The target is a DUF4160 domain-containing protein from Spirulina: MGRVSTVRFSGLDARFYSNDHLPPHFHLEKDGEWEVKVKFLFDHEDDIFEIVYGKGPNKKQRKQILKTIRQKSENKDKPSVREKLLKEWEQKVSI

The starting design is an 86-residue minibinder: NNSERERKLITRLYAEIVAMVQRSKTIKQLRRLARSREFRGKIRRVMRLSRRQGVSPKILRKYRQMFRRMIRKKWARNKKRELANQ

Co-folded model of the target and the binder:
Amino acid sequence: MGRVSTVRFSGLDARFYSNDHLPPHFHLEKDGEWEVKVKFLFDHEDDIFEIVYGKGPNKKQRKQILKTIRQKSENKDKPSVREKLLKEWEQKVSI
Amino acid sequence: NNSERERKLITRLYAEIVAMVQRSKTIKQLRRLARSREFRGKIRRVMRLSRRQGVSPKILRKYRQMFRRMIRKKWARNKKRELANQ
Repeated sequence: MGRVSTVRFSGLDARFYSNDHLPPHFHLEKDGEWEVKVKFLFDHEDDIFEIVYGKGPNKKQRKQILKTIRQKSENKDKPSVREKLLKEWEQKVSI
Repeated sequence: NNSERERKLITRLYAEIVAMVQRSKTIKQLRRLARSREFRGKIRRVMRLSRRQGVSPKILRKYRQMFRRMIRKKWARNKKRELANQ
């Protein structure tokens, strides 16, 4: 339903849908080519990406996406990217 | 309000469950986790609170399958790692 604000990927559209369920995730789409669910709480690539249609992100794209969601805060008073994504999911998605 | 607090609690409990599974780096650790009262209790709380929020029985069954799959995938990953280290 709404654009993901925590992360941005050039040329890709990231969205939360308000009527989704567990696990927490966002949808990432390259217009007309593919769409994946990104289950950002998991650490292993095989658990993170779920193809909705198309071939999904290529190896280079997957590496960039993983690098972004794995970003940690160097200041323990500030949330990691995963913590920010989870908070945003909580605000935008009804269970 | 109470409904919003419960939705946040569901999310927090789920995140804790995922973290607990991911920290289990061996088959032995994962087995101990899966049998523990704390881990099973967190899953039961997610299921109970989700039902109170109106999640359908069909989706609740998918949640149970999701938790079982999470354990099975981690088990397979730990087993592969342990065999590679022999």

The site on the target combines loop residues (His21 to Pro24, Leu41 to His44, Val93 and Ile95) with helical ones (Asp46, Asp47, Leu86, Trp89 and Glu90). The binder meets it mainly through helices 1 and 4. All structures are computed, and every verdict on binding rests on a prediction of the interface, not a measurement. Each candidate adds swaps to the current lead, initially the starting design, and is compared with it.

The first candidate carries E4D, which likely improves binding. Neither glutamate nor the shorter aspartate at this helix 1 position keeps a steady contact with the target, so the contacts do not explain the gain. This candidate becomes the current lead.

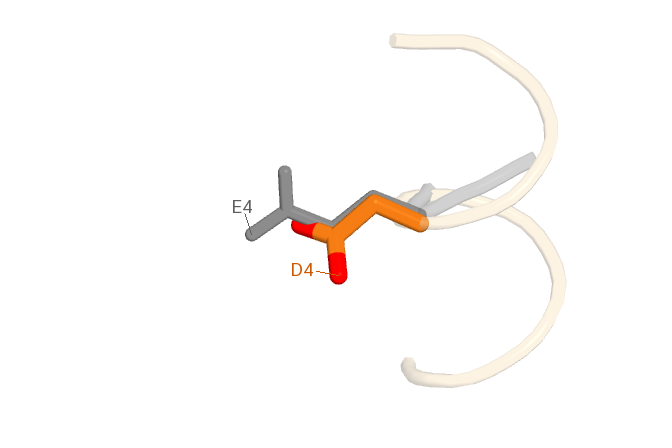
E4D has no target residue near enough to draw; close-ups show old side chains in gray, new ones in orange and target residues in blue. Only one of the repeated predictions is pictured each time, with dashes for its possible hydrogen bonds; the discussion ignores those that don't recur across predictions.

The binder bearing A15V, T26S, Q53N and R81K is predicted to bind about as well as the current lead. Val15, like the alanine, only grazes target Leu41 and Leu86, and the other positions make no lasting contact. Elsewhere, binder Thr11 loses target Trp89, binder Val18 loses target Leu41, and binder Lys73 nears the like-charged target Lys39. The swaps are not kept.

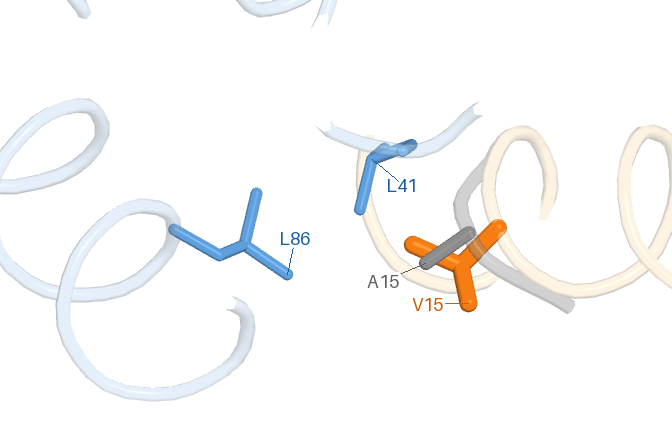
A15V is shown with target Leu41 and Leu86.

In the R7Y, A15P, Q22R and R77I variant, the predicted hold on the target is far weaker, and no reliable complex emerges. Binder Gln22 had hydrogen-bonded to the backbone of target Asp43, and binder Arg77 had formed a salt bridge with target Asp47, which isoleucine cannot do. Proline may also disrupt helix 1, but the swaps cannot be judged separately.

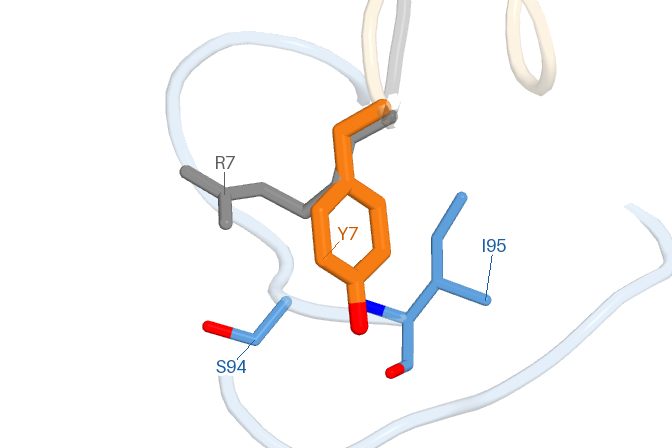
R7Y is overlaid on the earlier design's pose, beside target Ser94 and Ile95.

Introducing Y14L and Q22N sharply lowers predicted affinity. Both shorten side chains on helix 1. Leu14 still meets target Leu22, Pro23 and Pro24, but loses the tyrosine's contact with Leu41. Binder Asn22 gives up target Phe42, and its hydrogen bond moves from the backbone of Asp43 to that of Leu41. Reduced coverage of this hydrophobic patch plausibly contributes.

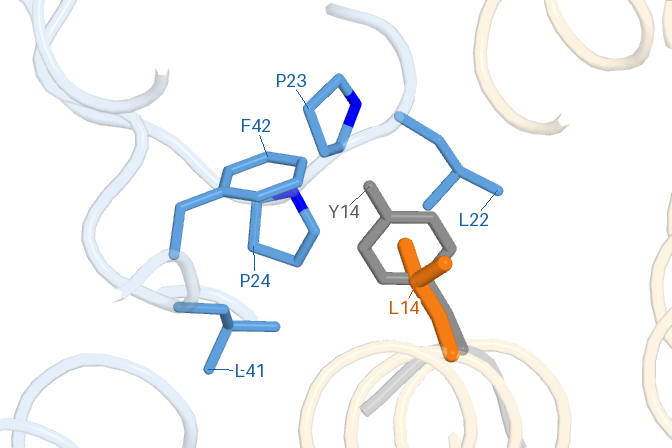
Y14L is shown with target Leu22, Pro23, Pro24, Leu41 and Phe42.

R7M, V18A, Y63D and R77N give a much worse predicted binder, with no dependable placement on the target. Binder Val18 had rested against target Leu41 and Phe42, while binder Tyr63 had covered target His21 and Leu22 and hydrogen-bonded to the Leu22 backbone. Alanine and aspartate offer less nonpolar surface, and Asn77 lacks the charge to pair with target Asp47. Any of these could matter.

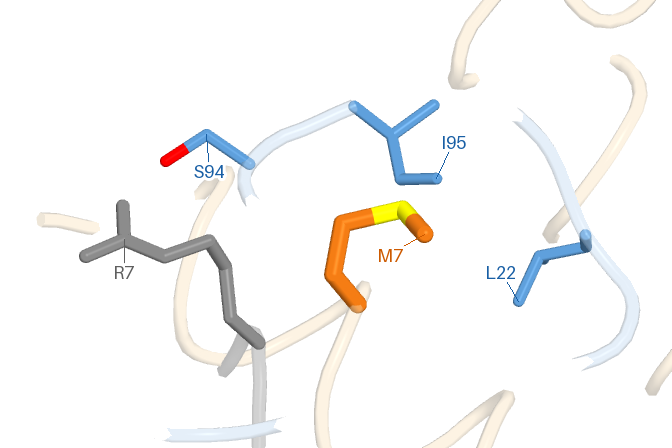
R7M is shown with target Leu22, Ser94 and Ile95.

For K8A, A15R, Y63V and R77N, the likely result is far worse binding. The bound arrangement is uncertain, so only the old contacts offer clues. Binder Lys8 had merely brushed target Glu90, but the Tyr63 hydrogen bond and Arg77 salt bridge are again removed. A long, charged Arg15 may also fit poorly beside target Leu41 and Leu86.

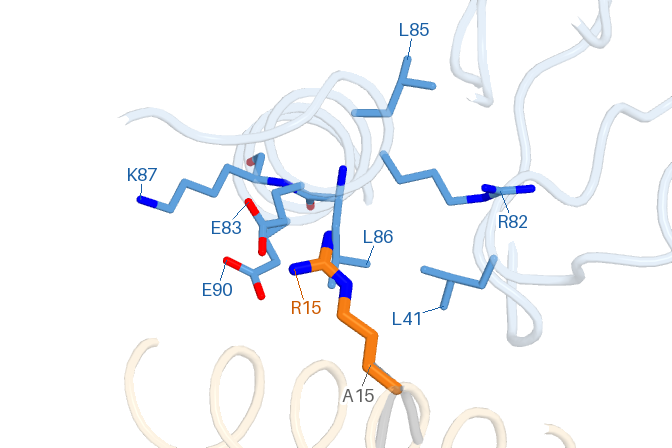
A15R is overlaid on the earlier design's pose, near target residues including Leu41, Leu86 and Glu90.

The binder bearing T11P, A15L, M66F and R77H is expected to bind far less well than the current lead and has no convincing docked structure. Binder Thr11 had sat against target Leu86, Trp89 and Glu90, and binder Met66 against target Leu22 and Pro23. Proline lacks the backbone NH that a helix uses, and histidine is a short, mostly neutral substitute for arginine. No single cause can be assigned.

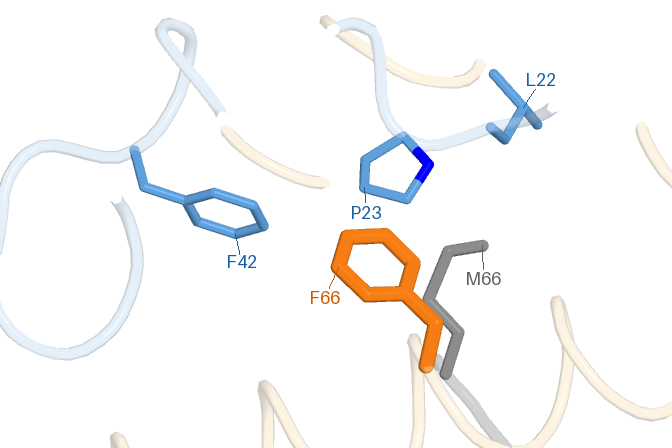
M66F is overlaid on the earlier design's pose, with target Leu22, Pro23 and Phe42.

In the K62Q variant, the computed hold is far weaker. The swap removes a positive charge from helix 4, yet neither side chain steadily touches the target. The contacts leave this drop unexplained.

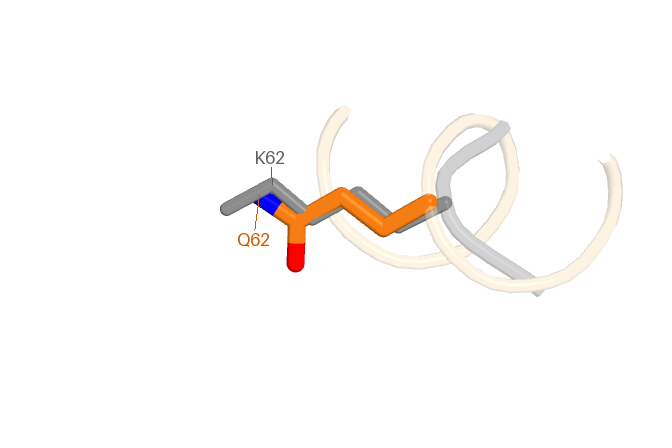
K62Q is shown with no target residue close enough to draw.

Introducing T11S, Q22N, T26S and R48I greatly reduces predicted affinity. Ser11, lacking threonine's methyl group, gains a hydrogen bond to target Glu90 but loses Leu86. Binder Asn22 still touches target Asp43, without the Phe42 contact or the backbone hydrogen bond. Positions 26 and 48 remain off the interface. The new polar contact apparently cannot offset the combined losses.

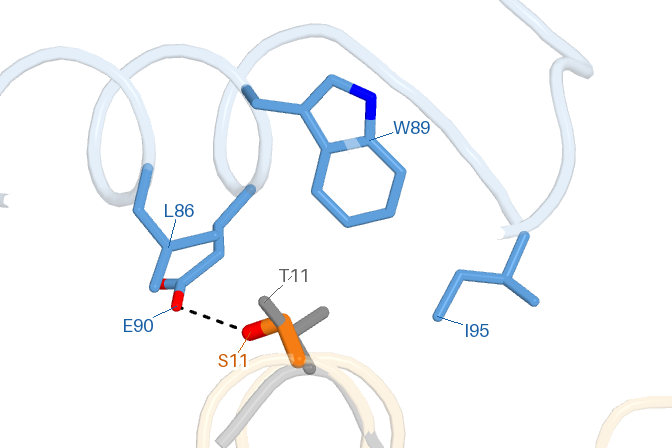
T11S is shown with target Leu86, Trp89, Glu90 and Ile95.

Y14Q with A15V yields a much poorer predicted binder, and its position on the target is unresolved. Polar glutamine replaces the ring that spanned target Leu22, Pro23, Pro24 and Leu41. Since A15V appeared earlier in a roughly neutral candidate, loss of Tyr14 is the likelier cause.

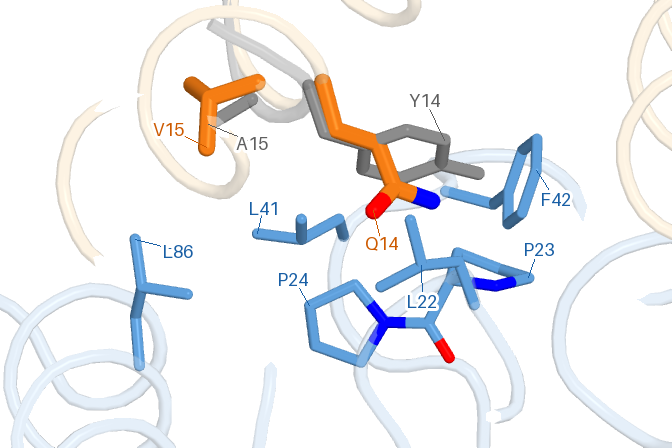
Y14Q and A15V are shown with target Leu22, Pro23, Pro24, Leu41, Phe42 and Leu86.

The outlook for Q22R, V46T, Y63W and R77Y is far worse predicted binding, without a trustworthy complex. Tryptophan keeps position 63 aromatic but is bulkier and lacks the hydroxyl that may bond to the backbone of target Leu22. Tyr77 cannot form a salt bridge with target Asp47, and Arg22 replaces the glutamine that met target Phe42 and Asp43. Binder Val46 had only skimmed target Leu22. The individual effects remain unknown.

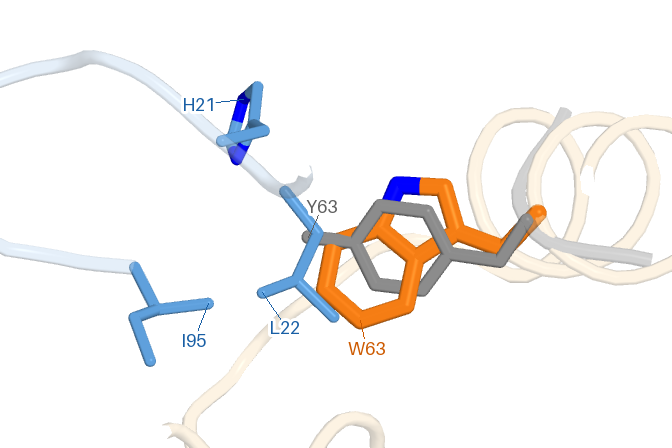
Y63W is overlaid on the earlier design's pose, with target His21, Leu22 and Ile95.

The binder bearing M66F alone is predicted to bind far more weakly than the current lead, and no credible binding mode is found. Flexible methionine had fitted against target Leu22 and Pro23. Phenylalanine is also hydrophobic, so its wide, rigid ring is probably the difficulty. This swap could suffice to explain the earlier decline that included it.

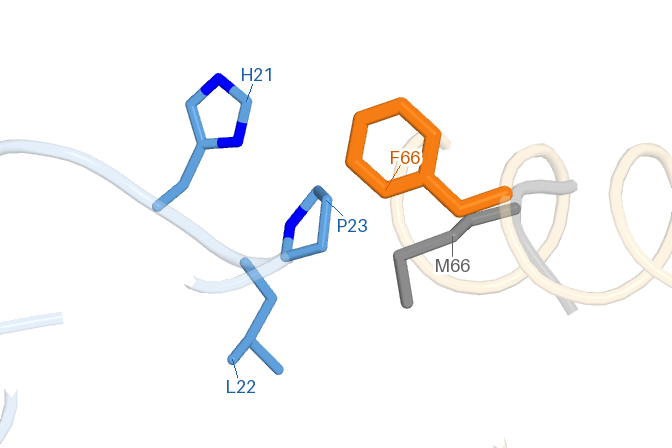
M66F is shown with target His21, Leu22 and Pro23.

In the Q22N variant, the modelled hold is weaker. With one methylene fewer, the side chain loses target Phe42 and hydrogen-bonds to the backbone of Leu41 instead of Asp43. Binder Lys25 gains a salt bridge to target Asp43 and binder Arg77 a hydrogen bond to target His44, but binder Lys73 loses its bridge to target Asp47. Glutamine's reach appears useful. The drop is milder than in the earlier combinations containing Q22N, suggesting that their other swaps added harm.

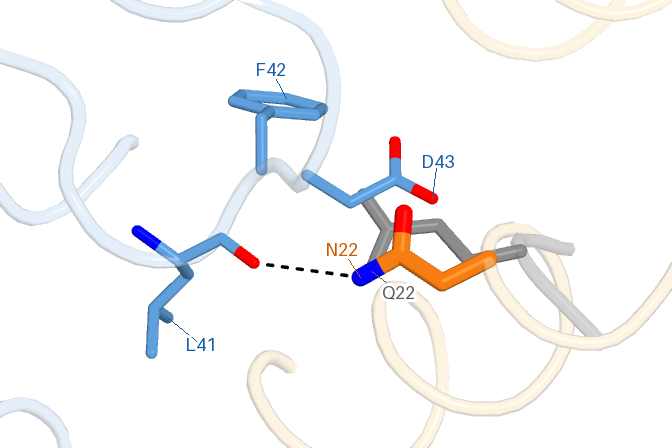
Q22N is shown with target Leu41, Phe42 and Asp43.

Introducing R23A, K62Q, R69E and K73R raises predicted affinity, and this candidate becomes the current lead. Arg73 keeps the salt bridge to target Asp47 and adds a hydrogen bond to the backbone of Asp46, as suits a guanidinium group with several donors. The other swaps reduce positive charge at positions without steady target contact. K73R is the visible change, but it is not tested alone. K62Q, very costly by itself, is carried forward here, so its effect seems to depend on context.

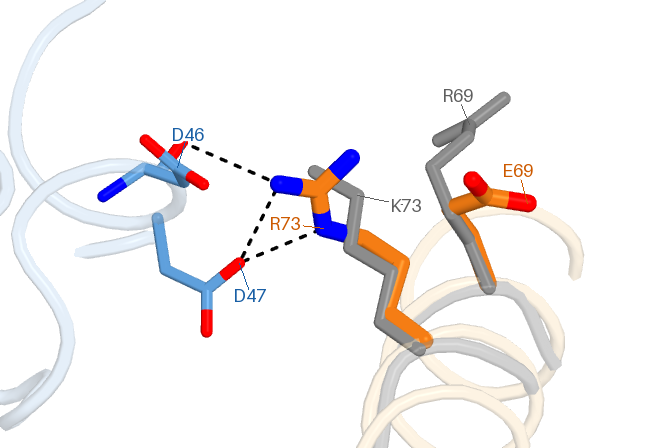
K73R and R69E are shown with target Asp46 and Asp47.

Y14L on its own makes a far worse predicted binder, with no well-defined complex. Leucine is nonpolar but lacks the broad ring that lay across target Leu22, Pro23, Pro24 and Leu41. Together with the glutamine result, this suggests that position 14 needs tyrosine's size and flat face.

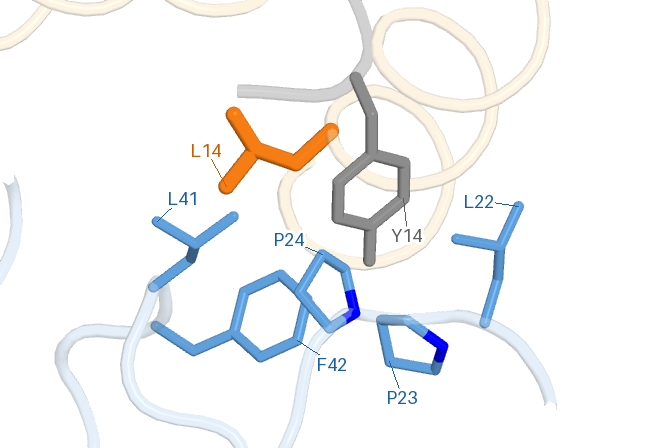
Y14L is shown beside target Leu22, Pro23, Pro24, Leu41 and Phe42.

For Y63K with M66F, binding is likely far worse, and the binder cannot be placed with confidence. Both original residues had contacted target Leu22, and Lys63 puts a charge where a ring had been. M66F was already very damaging alone, so this says little about the lysine.

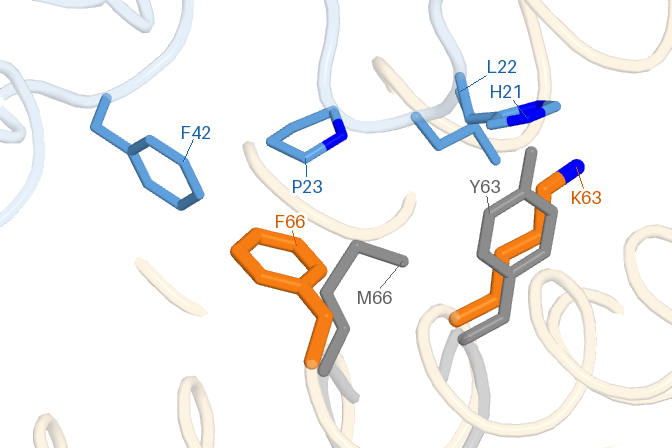
M66F and Y63K are overlaid on the earlier design's pose, with target His21, Leu22, Pro23 and Phe42.

The binder bearing T11I and I27R is predicted to bind better than the current lead and replaces it. Ile11 meets the same target residues as threonine, Leu86, Trp89 and Glu90, with more nonpolar surface to offer the leucine and tryptophan. Binder Arg7 gains a hydrogen bond to the backbone of target Glu90, and binder Lys8 settles against that residue. Position 27, in helix 2, has no steady contact either way. Better packing at position 11 is plausible, though I27R may contribute.

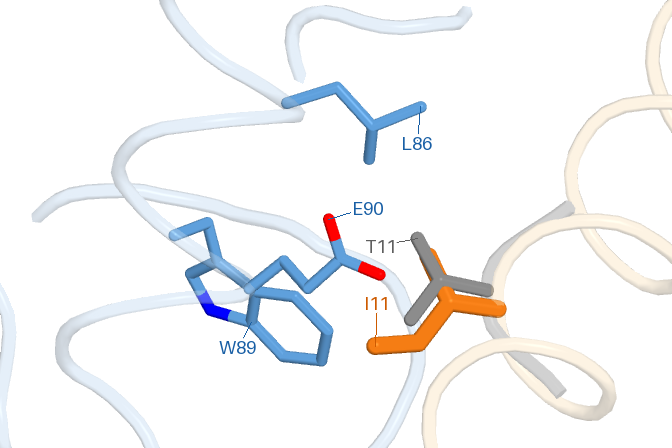
T11I is shown with target Leu86, Trp89 and Glu90.

In the V46R, Y63R, M66Q and R73E variant, the expected hold is far weaker, and no reliable bound structure results. Charged or polar side chains replace the binder residues around target Leu22, and Glu73 would likely repel target Asp47, the arginine's former partner. Their separate effects are unresolved, and none is kept.

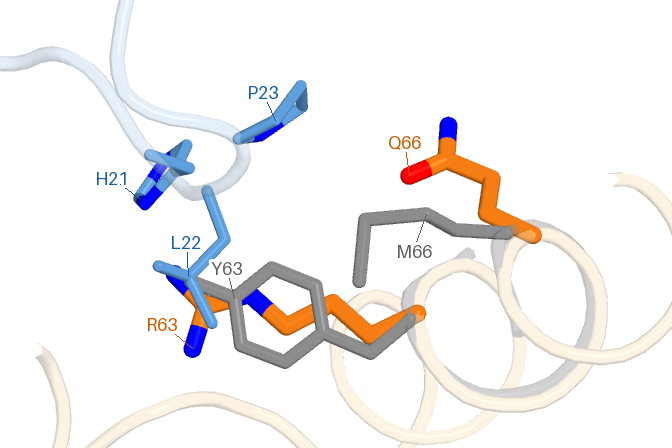
M66Q and Y63R are overlaid on the earlier design's pose, with target His21, Leu22 and Pro23.

The best design overall carries E4D, T11I, R23A, I27R, K62Q, R69E and K73R. It is predicted to bind far better than the starting design, through a confidently modelled interface.

Its sequence is: NNSDRERKLIIRLYAEIVAMVQASKTRKQLRRLARSREFRGKIRRVMRLSRRQGVSPKILRQYRQMFREMIRRKWARNKKRELANQ

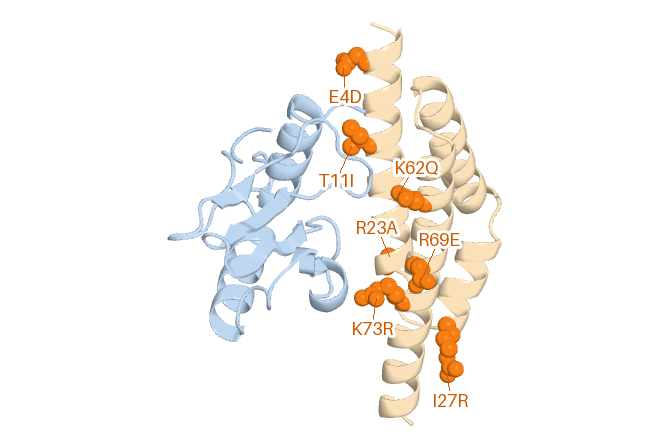
The final complex shows the target in pale blue, the binder in pale orange and side chains changed from the start as orange spheres.

For this target, the predictions favor close-fitting nonpolar side chains flanked by hydrogen bonds and positive charges. Single swaps give the clearest support for binder Tyr14 across target Leu22 to Pro24 and Leu41, flexible Met66 against target Leu22 and Pro23, and Gln22 reaching target Phe42 and the Asp43 backbone. Grouped swaps suggest keeping binder Tyr63 at target His21 and Leu22, Ile11 at target Leu86 and Trp89, and Arg73 and Arg77 at target Asp47. Binder Val18 and Met70 cover target Phe42, binder Ile10 and Arg7 meet target Ile95, and binder Ile59 meets target His21, although none is tested individually.

The predictions disfavor a smaller or polar residue at binder position 14, phenylalanine at 66 and a shorter amide at 22. Less directly, they argue against proline in helix 1, replacing Tyr63 and removing positive charge opposite target Asp47. Positions off the interface, such as 4 and 62, can also shift predicted binding and are best evaluated in the full sequence context.